Student: The target is a DUF222 domain-containing protein from Mycolicibacterium, possibly just one domain of it: MTVLHQPGCNTARPDWITGVAAKLALREGRHDSARDMEIMGWCRAAAMQFVDARIRAFVPLLVERIVSDRIRRERDRRR

The starting design is a nanobody: QVQLQESGGGLVQAGGSLRLSCAASGSTSNIDSMGWYRQAPGKEREFVAGISRGGFTKYADSVKGRFTISRDNDTVYLQMNSLKPEDTAVYYCAALEWSPRHPNNIKLYWGQGTQVTVSS

Structure prediction before any mutation:
Amino acid sequence: MTVLHQPGCNTARPDWITGVAAKLALREGRHDSARDMEIMGWCRAAAMQFVDARIRAFVPLLVERIVSDRIRRERDRRR
Amino acid sequence: QVQLQESGGGLVQAGGSLRLSCAASGSTSNIDSMGWYRQAPGKEREFVAGISRGGFTKYADSVKGRFTISRDNDTVYLQMNSLKPEDTAVYYCAALEWSPRHPNNIKLYWGQGTQVTVSS
């Protein structure tokens, strides 16, 4: 067992990206693990764009907006 | 070019409620997210709640289930219920100018703050 954990603290803060990605995947409703990983990748990439500590608390909101808009544009695109 | 005007602060007994408002003046097409921070004496300013243009919300853990943020175009509201003495602080409205067309152009505007005092 090499896994470390920190009891007594809210460990969800390092995982906010996972939480946002999960919410977006649920909203889309595809139930597709490859799609879930794709959405996660988009959330991580969007999060990396924001390095300013002054806006750190807003970053999850911006990431959700960016990736949500991308999902919507993909659904609206005709082929 | 964006000004923020807070209102709704005051003195309230523990367990009581207050509703804060913050109206933005200027161009609303440039404001993506709005929210609230607070600063207690001797402490760093901390995030309380935020809401994006798309309606996505985020709360500090210390206020979840007690505070509700909402937004009507250029005005953001914070409904504060079940207030505790530790909620005593100056509450600042914040607005984030941001656009996906120019994602690196970020500007953060602040209100002057409104005092909230929760007595036991």

How does it sit on the target?

Tutor: Every structure and binding effect discussed here is a computed prediction, not a measurement. Numbering is sequential along each chain, with no antibody scheme.

The nanobody covers a mostly helical surface. Its S33, Y37, A94 and L96 gather around target F58, while its CDR3 residues L96, W98 and I106 cover a hydrophobic patch formed by target F50, I55, L62 and I66. In CDR2, F56 lies against target K23 and E64, and in CDR1, D32 forms a salt bridge with target R65.

Student: What happens when the nanobody carries G50->A, F56->M and L108->F?

Tutor: This mutant is predicted to be deleterious. A50 reaches target F58, M56 exchanges target K23 for L61, and F108 leaves target R54 for I55 and F58. Binder A94 loses its contact with F58, which may reflect crowding, but no single mutation can be blamed.

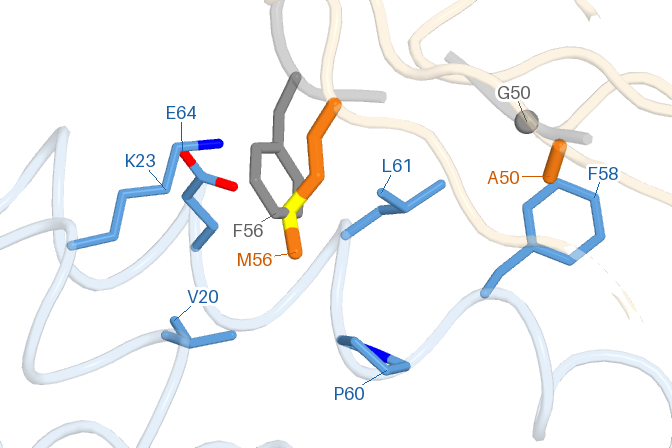
Binder F56->M and G50->A near target K23, F58, L61 and E64, with old side chains gray, new ones orange and target residues blue. These views use one predicted model apiece and draw its polar contacts as dashes; only those that persist from model to model count as bonds in the text.

Student: What about G35->D, I51->V and R53->G?

Tutor: They are predicted to destabilize the complex greatly. Binder G35 and I51 originally just graze target F58 and L61, respectively, and binder R53 sits near the like-charged target R65. The mutant has no reliable placement. Burying an aspartate beside F58 could be costly, though that is only an inference.

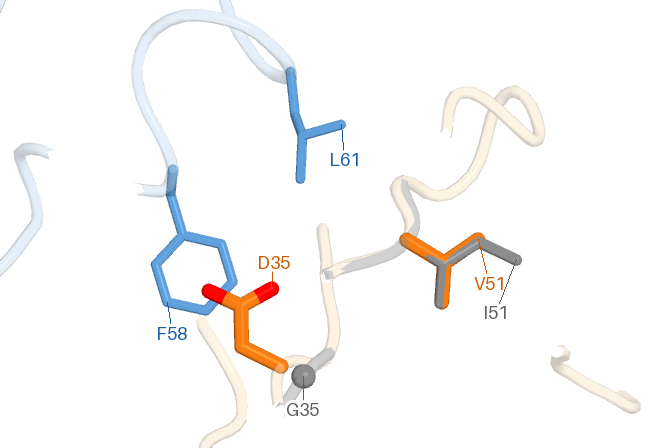
G35->D and I51->V laid onto the earlier pose, with target F58 and L61.

Student: And D32->N alone?

Tutor: It is predicted to be deleterious. Asparagine keeps aspartate's size but lacks the charge for the salt bridge with target R65. That loss is a plausible cause, although the mutant's pose is uncertain.

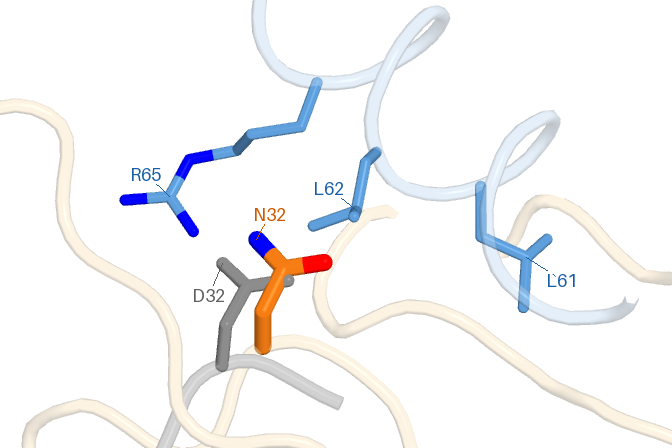
D32->N beside target L61, L62 and R65.

Student: How does S33->Y fare?

Tutor: The prediction is strong destabilization. The small serine rests against target F58, where a tyrosine ring may not fit. No dependable pose emerges to confirm that.

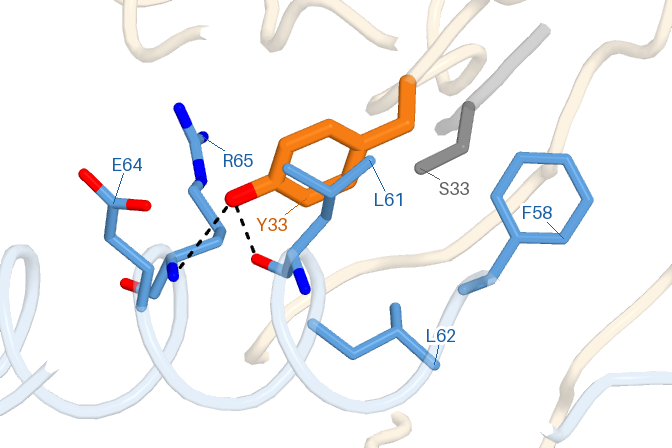
S33->Y with target F58, L61, L62 and R65.

Student: What of S33->R, R53->K and I106->P together?

Tutor: They are predicted to be strongly deleterious, and the binding arrangement is unresolved. Lysine preserves the charge at 53, but arginine adds bulk beside target F58, and proline replaces an isoleucine that covers target F50 and I55. Their effects cannot be separated.

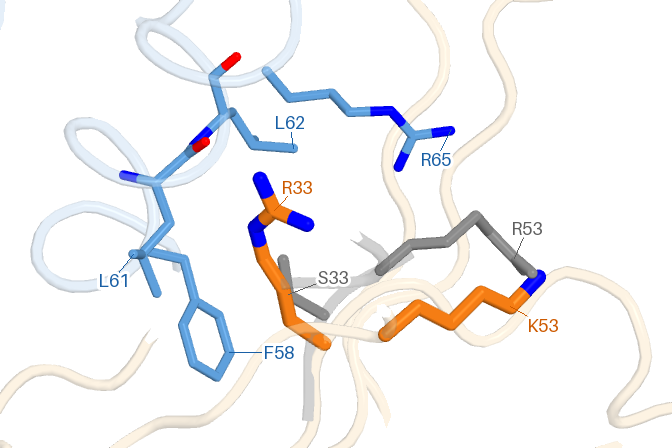
S33->R and R53->K near target F58, L61, L62 and R65.

Student: What does P100->L do?

Tutor: It is predicted to stabilize the complex, and this mutant becomes the current lead. The CDR3 proline only brushes target R65, whereas leucine lies against R65, I66 and D69. Binder L108 loses contact with target R54, but the wider coverage of the helix appears to outweigh that.

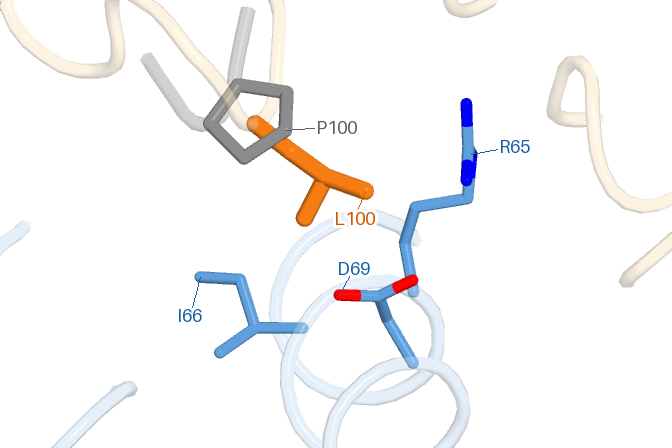
P100->L beside target R65, I66 and D69.

Student: And D32->H on that background?

Tutor: It is predicted to be beneficial, so the current lead now carries H32 and L100. The salt bridge goes, but histidine nestles against target L62 and R65. Binder F56 gains contact with target V20 and K23, and binder R53 no longer sits close to target R65. A negative charge thus seems dispensable here, perhaps because the ring compensates with packing that asparagine cannot supply.

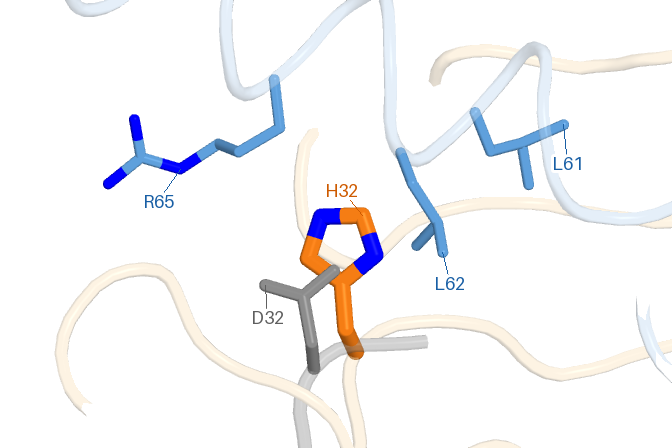
D32->H beside target L61, L62 and R65.

Student: What about N104->R?

Tutor: That is predicted to be neutral, and the current lead stands. Neither side chain makes a lasting contact with the target.

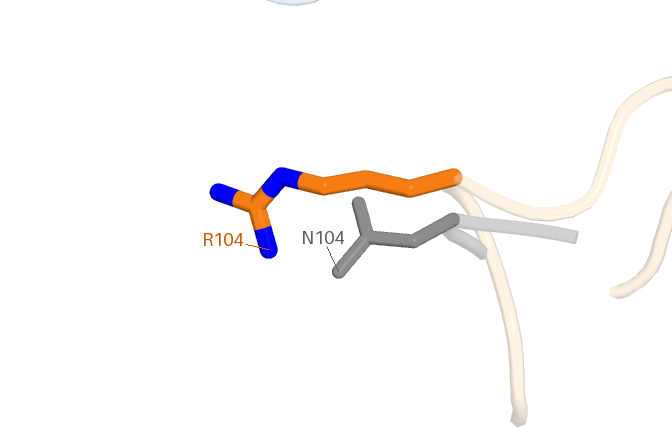
N104->R, with no target residue close enough to draw.

Student: How does S33->Y behave in the current lead?

Tutor: Again it is predicted to be strongly deleterious, with no trustworthy pose. The repeat supports the idea that there is little room where serine meets target F58.

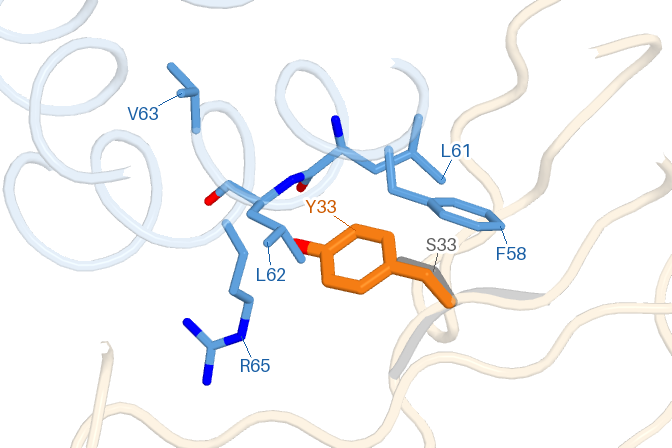
S33->Y laid onto the earlier pose, with target F58, L61, L62 and R65.

Student: And F56->K?

Tutor: A large destabilization is predicted. Phenylalanine spans target V20, K23, L61 and E64. Lysine retains only E64 and brings its positive charge near target R27, so lost hydrophobic contact and repulsion probably both contribute.

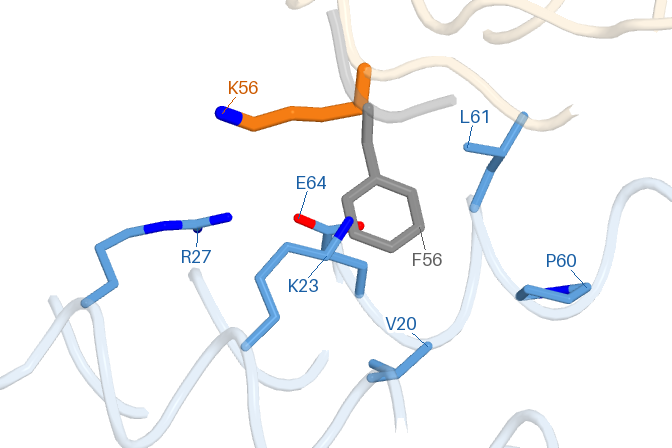
F56->K among target V20, K23, R27, L61 and E64.

Student: What happens with S52->W?

Tutor: It is predicted to be strongly deleterious. Serine touches target L61, and tryptophan reaches F58 as well. However, binder H32 loses target R65, and binder F56 loses target V20 and K23. The bulky ring seems to shift the interface at its neighbors' expense.

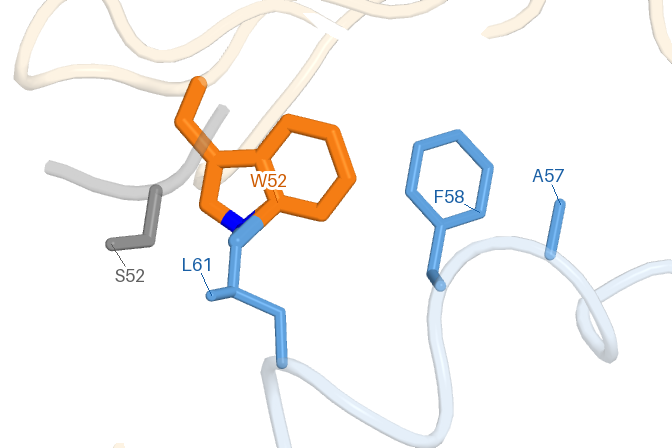
S52->W near target A57, F58 and L61.

Student: And with G35->F?

Tutor: This is predicted to destabilize the complex greatly. Phenylalanine presses against target F58, which glycine hardly reaches, and binder H32 gains a hydrogen bond to target R65. Yet binder S52 leaves target L61, and binder F56 again leaves target V20 and K23. Added bulk may be prying CDR2 away.

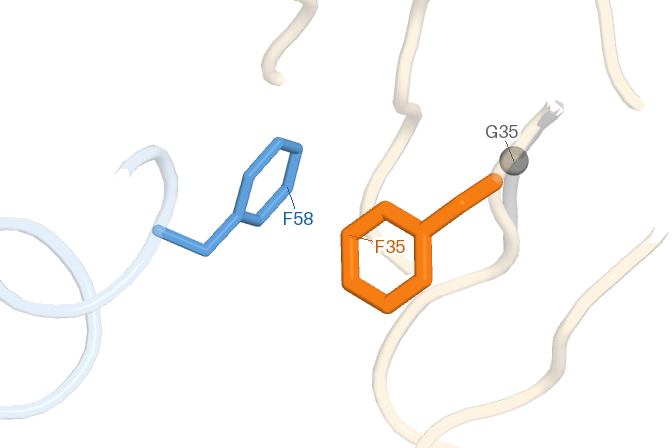
G35->F beside target F58, with the old binder laid onto the new pose.

Student: How about G35->P, F56->H and I106->F?

Tutor: The combination is predicted to be strongly deleterious. P35 meets target F58 while binder Y37 loses it, H56 keeps only target L61, and F106 trades target F50 for D52. Poorer hydrophobic coverage is a reasonable reading, but each mutation's share is unknown.

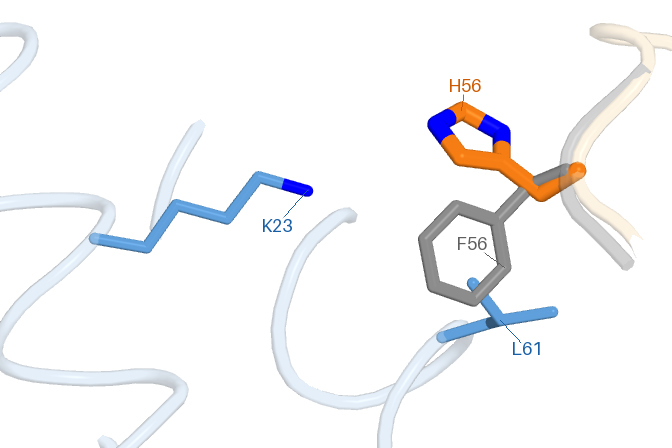
F56->H near target K23 and L61, with the old binder laid onto the new pose.

Student: What does I106->E do by itself?

Tutor: It is predicted to destabilize the complex severely. Isoleucine covers target F50 and I55. Glutamate keeps I55, loses F50 and approaches the negatively charged target D52. An acid seems ill suited to an oily patch with another acid at its edge.

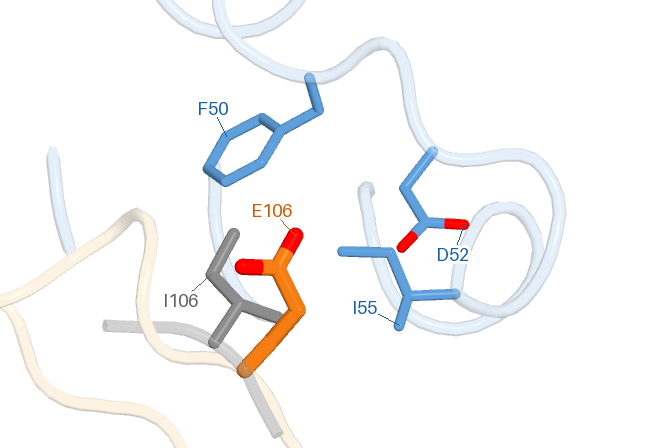
I106->E with target F50, I55 and D52.

Student: What about K58->I, S99->T and N104->R?

Tutor: Together they are predicted to be beneficial, and all three join the current lead. Binder K58 contacts target P60 in the preceding lead, while I58 contacts both P60 and L61, a nonpolar surface suited to isoleucine. Binder positions 99 and 104 make no stable target contact before or after, and N104->R alone is predicted to be neutral. The contacts point toward position 58, but no mutant isolates it, so the gain belongs to the set.

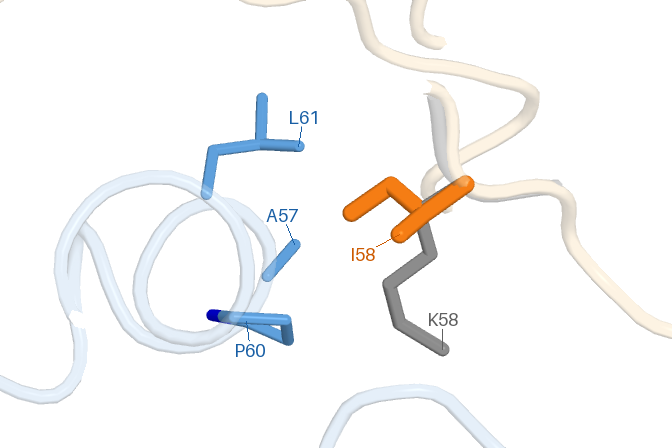
K58->I near target A57, P60 and L61, with the old binder laid onto the new pose.

Student: And I106->L?

Tutor: The predicted effect is neutral, so isoleucine stays. Leucine covers the same target residues, F50 and I55, suggesting that either aliphatic shape serves.

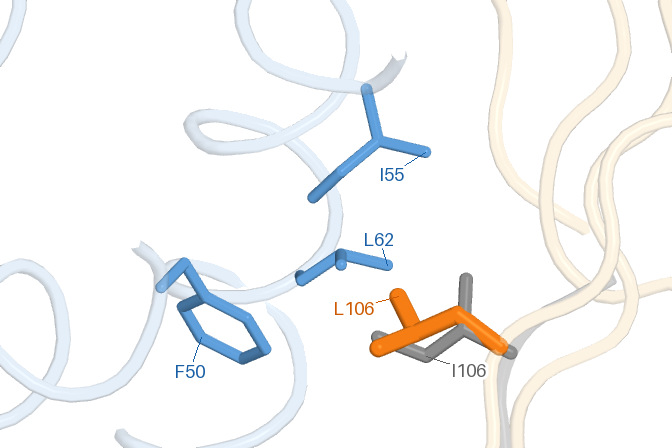
I106->L with target F50, I55 and L62.

Student: How does T57->M fare?

Tutor: It is also predicted to be neutral and is not kept. Threonine only skims target K23 and L61, and methionine makes no persistent contact, so there is apparently little to lose.

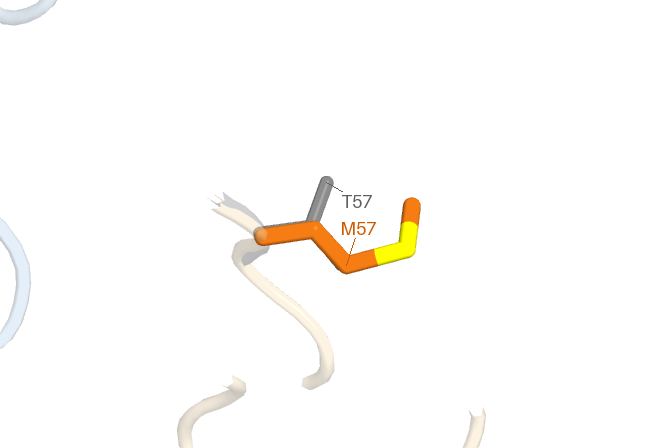
T57->M, with no target residue near enough to show.

Student: And H32->N?

Tutor: That is predicted to destabilize the complex, so histidine stays. In the current lead it rests against target L61, L62 and R65, whereas asparagine only grazes L62 and R65. Asparagine appears to offer neither aspartate's charge nor histidine's packing surface.

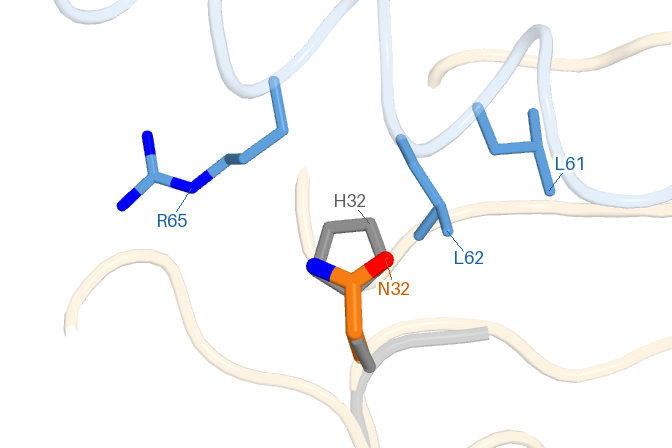
H32->N beside target L61, L62 and R65.

Student: Which design comes out best overall?

Tutor: The one carrying D32->H, K58->I, S99->T, P100->L and N104->R: QVQLQESGGGLVQAGGSLRLSCAASGSTSNIHSMGWYRQAPGKEREFVAGISRGGFTIYADSVKGRFTISRDNDTVYLQMNSLKPEDTAVYYCAALEWTLRHPRNIKLYWGQGTQVTVSS

Together these mutations are predicted to be strongly beneficial relative to the start, and the interface is modelled with confidence.

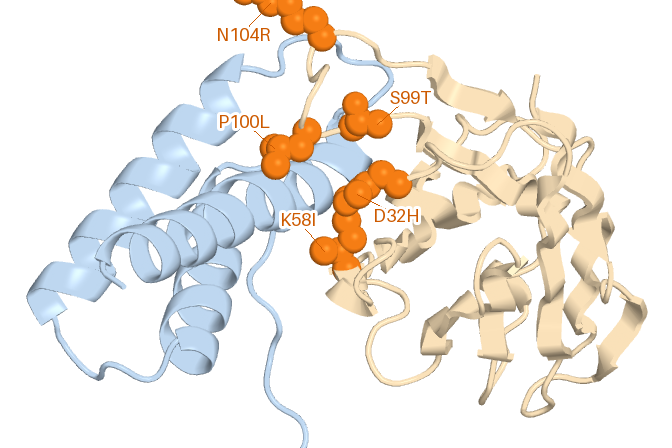
The whole final complex, with the target pale blue, the binder pale orange and side chains that differ from the start as orange spheres.

Student: So what does this target want from a binder?

Tutor: The predictions favor close, largely hydrophobic coverage. Binder S33, Y37, A94, L96 and L108 surround target F58, and binder W98 spans target F50, L62, R65 and I66. Around that core, they favor phenylalanine at binder position 56, isoleucine or leucine at 106, histidine at 32, and leucine at 100 to reach along the helix. Isoleucine at binder position 58 fits this pattern, though its own contribution is uncertain.

They also favor keeping binder positions 33, 35 and 52 small, since bulk near target F58 can cost contacts elsewhere even when it adds some locally. They disfavor asparagine at 32, a positive charge at 56 near target R27, and a negative charge at 106 near target D52.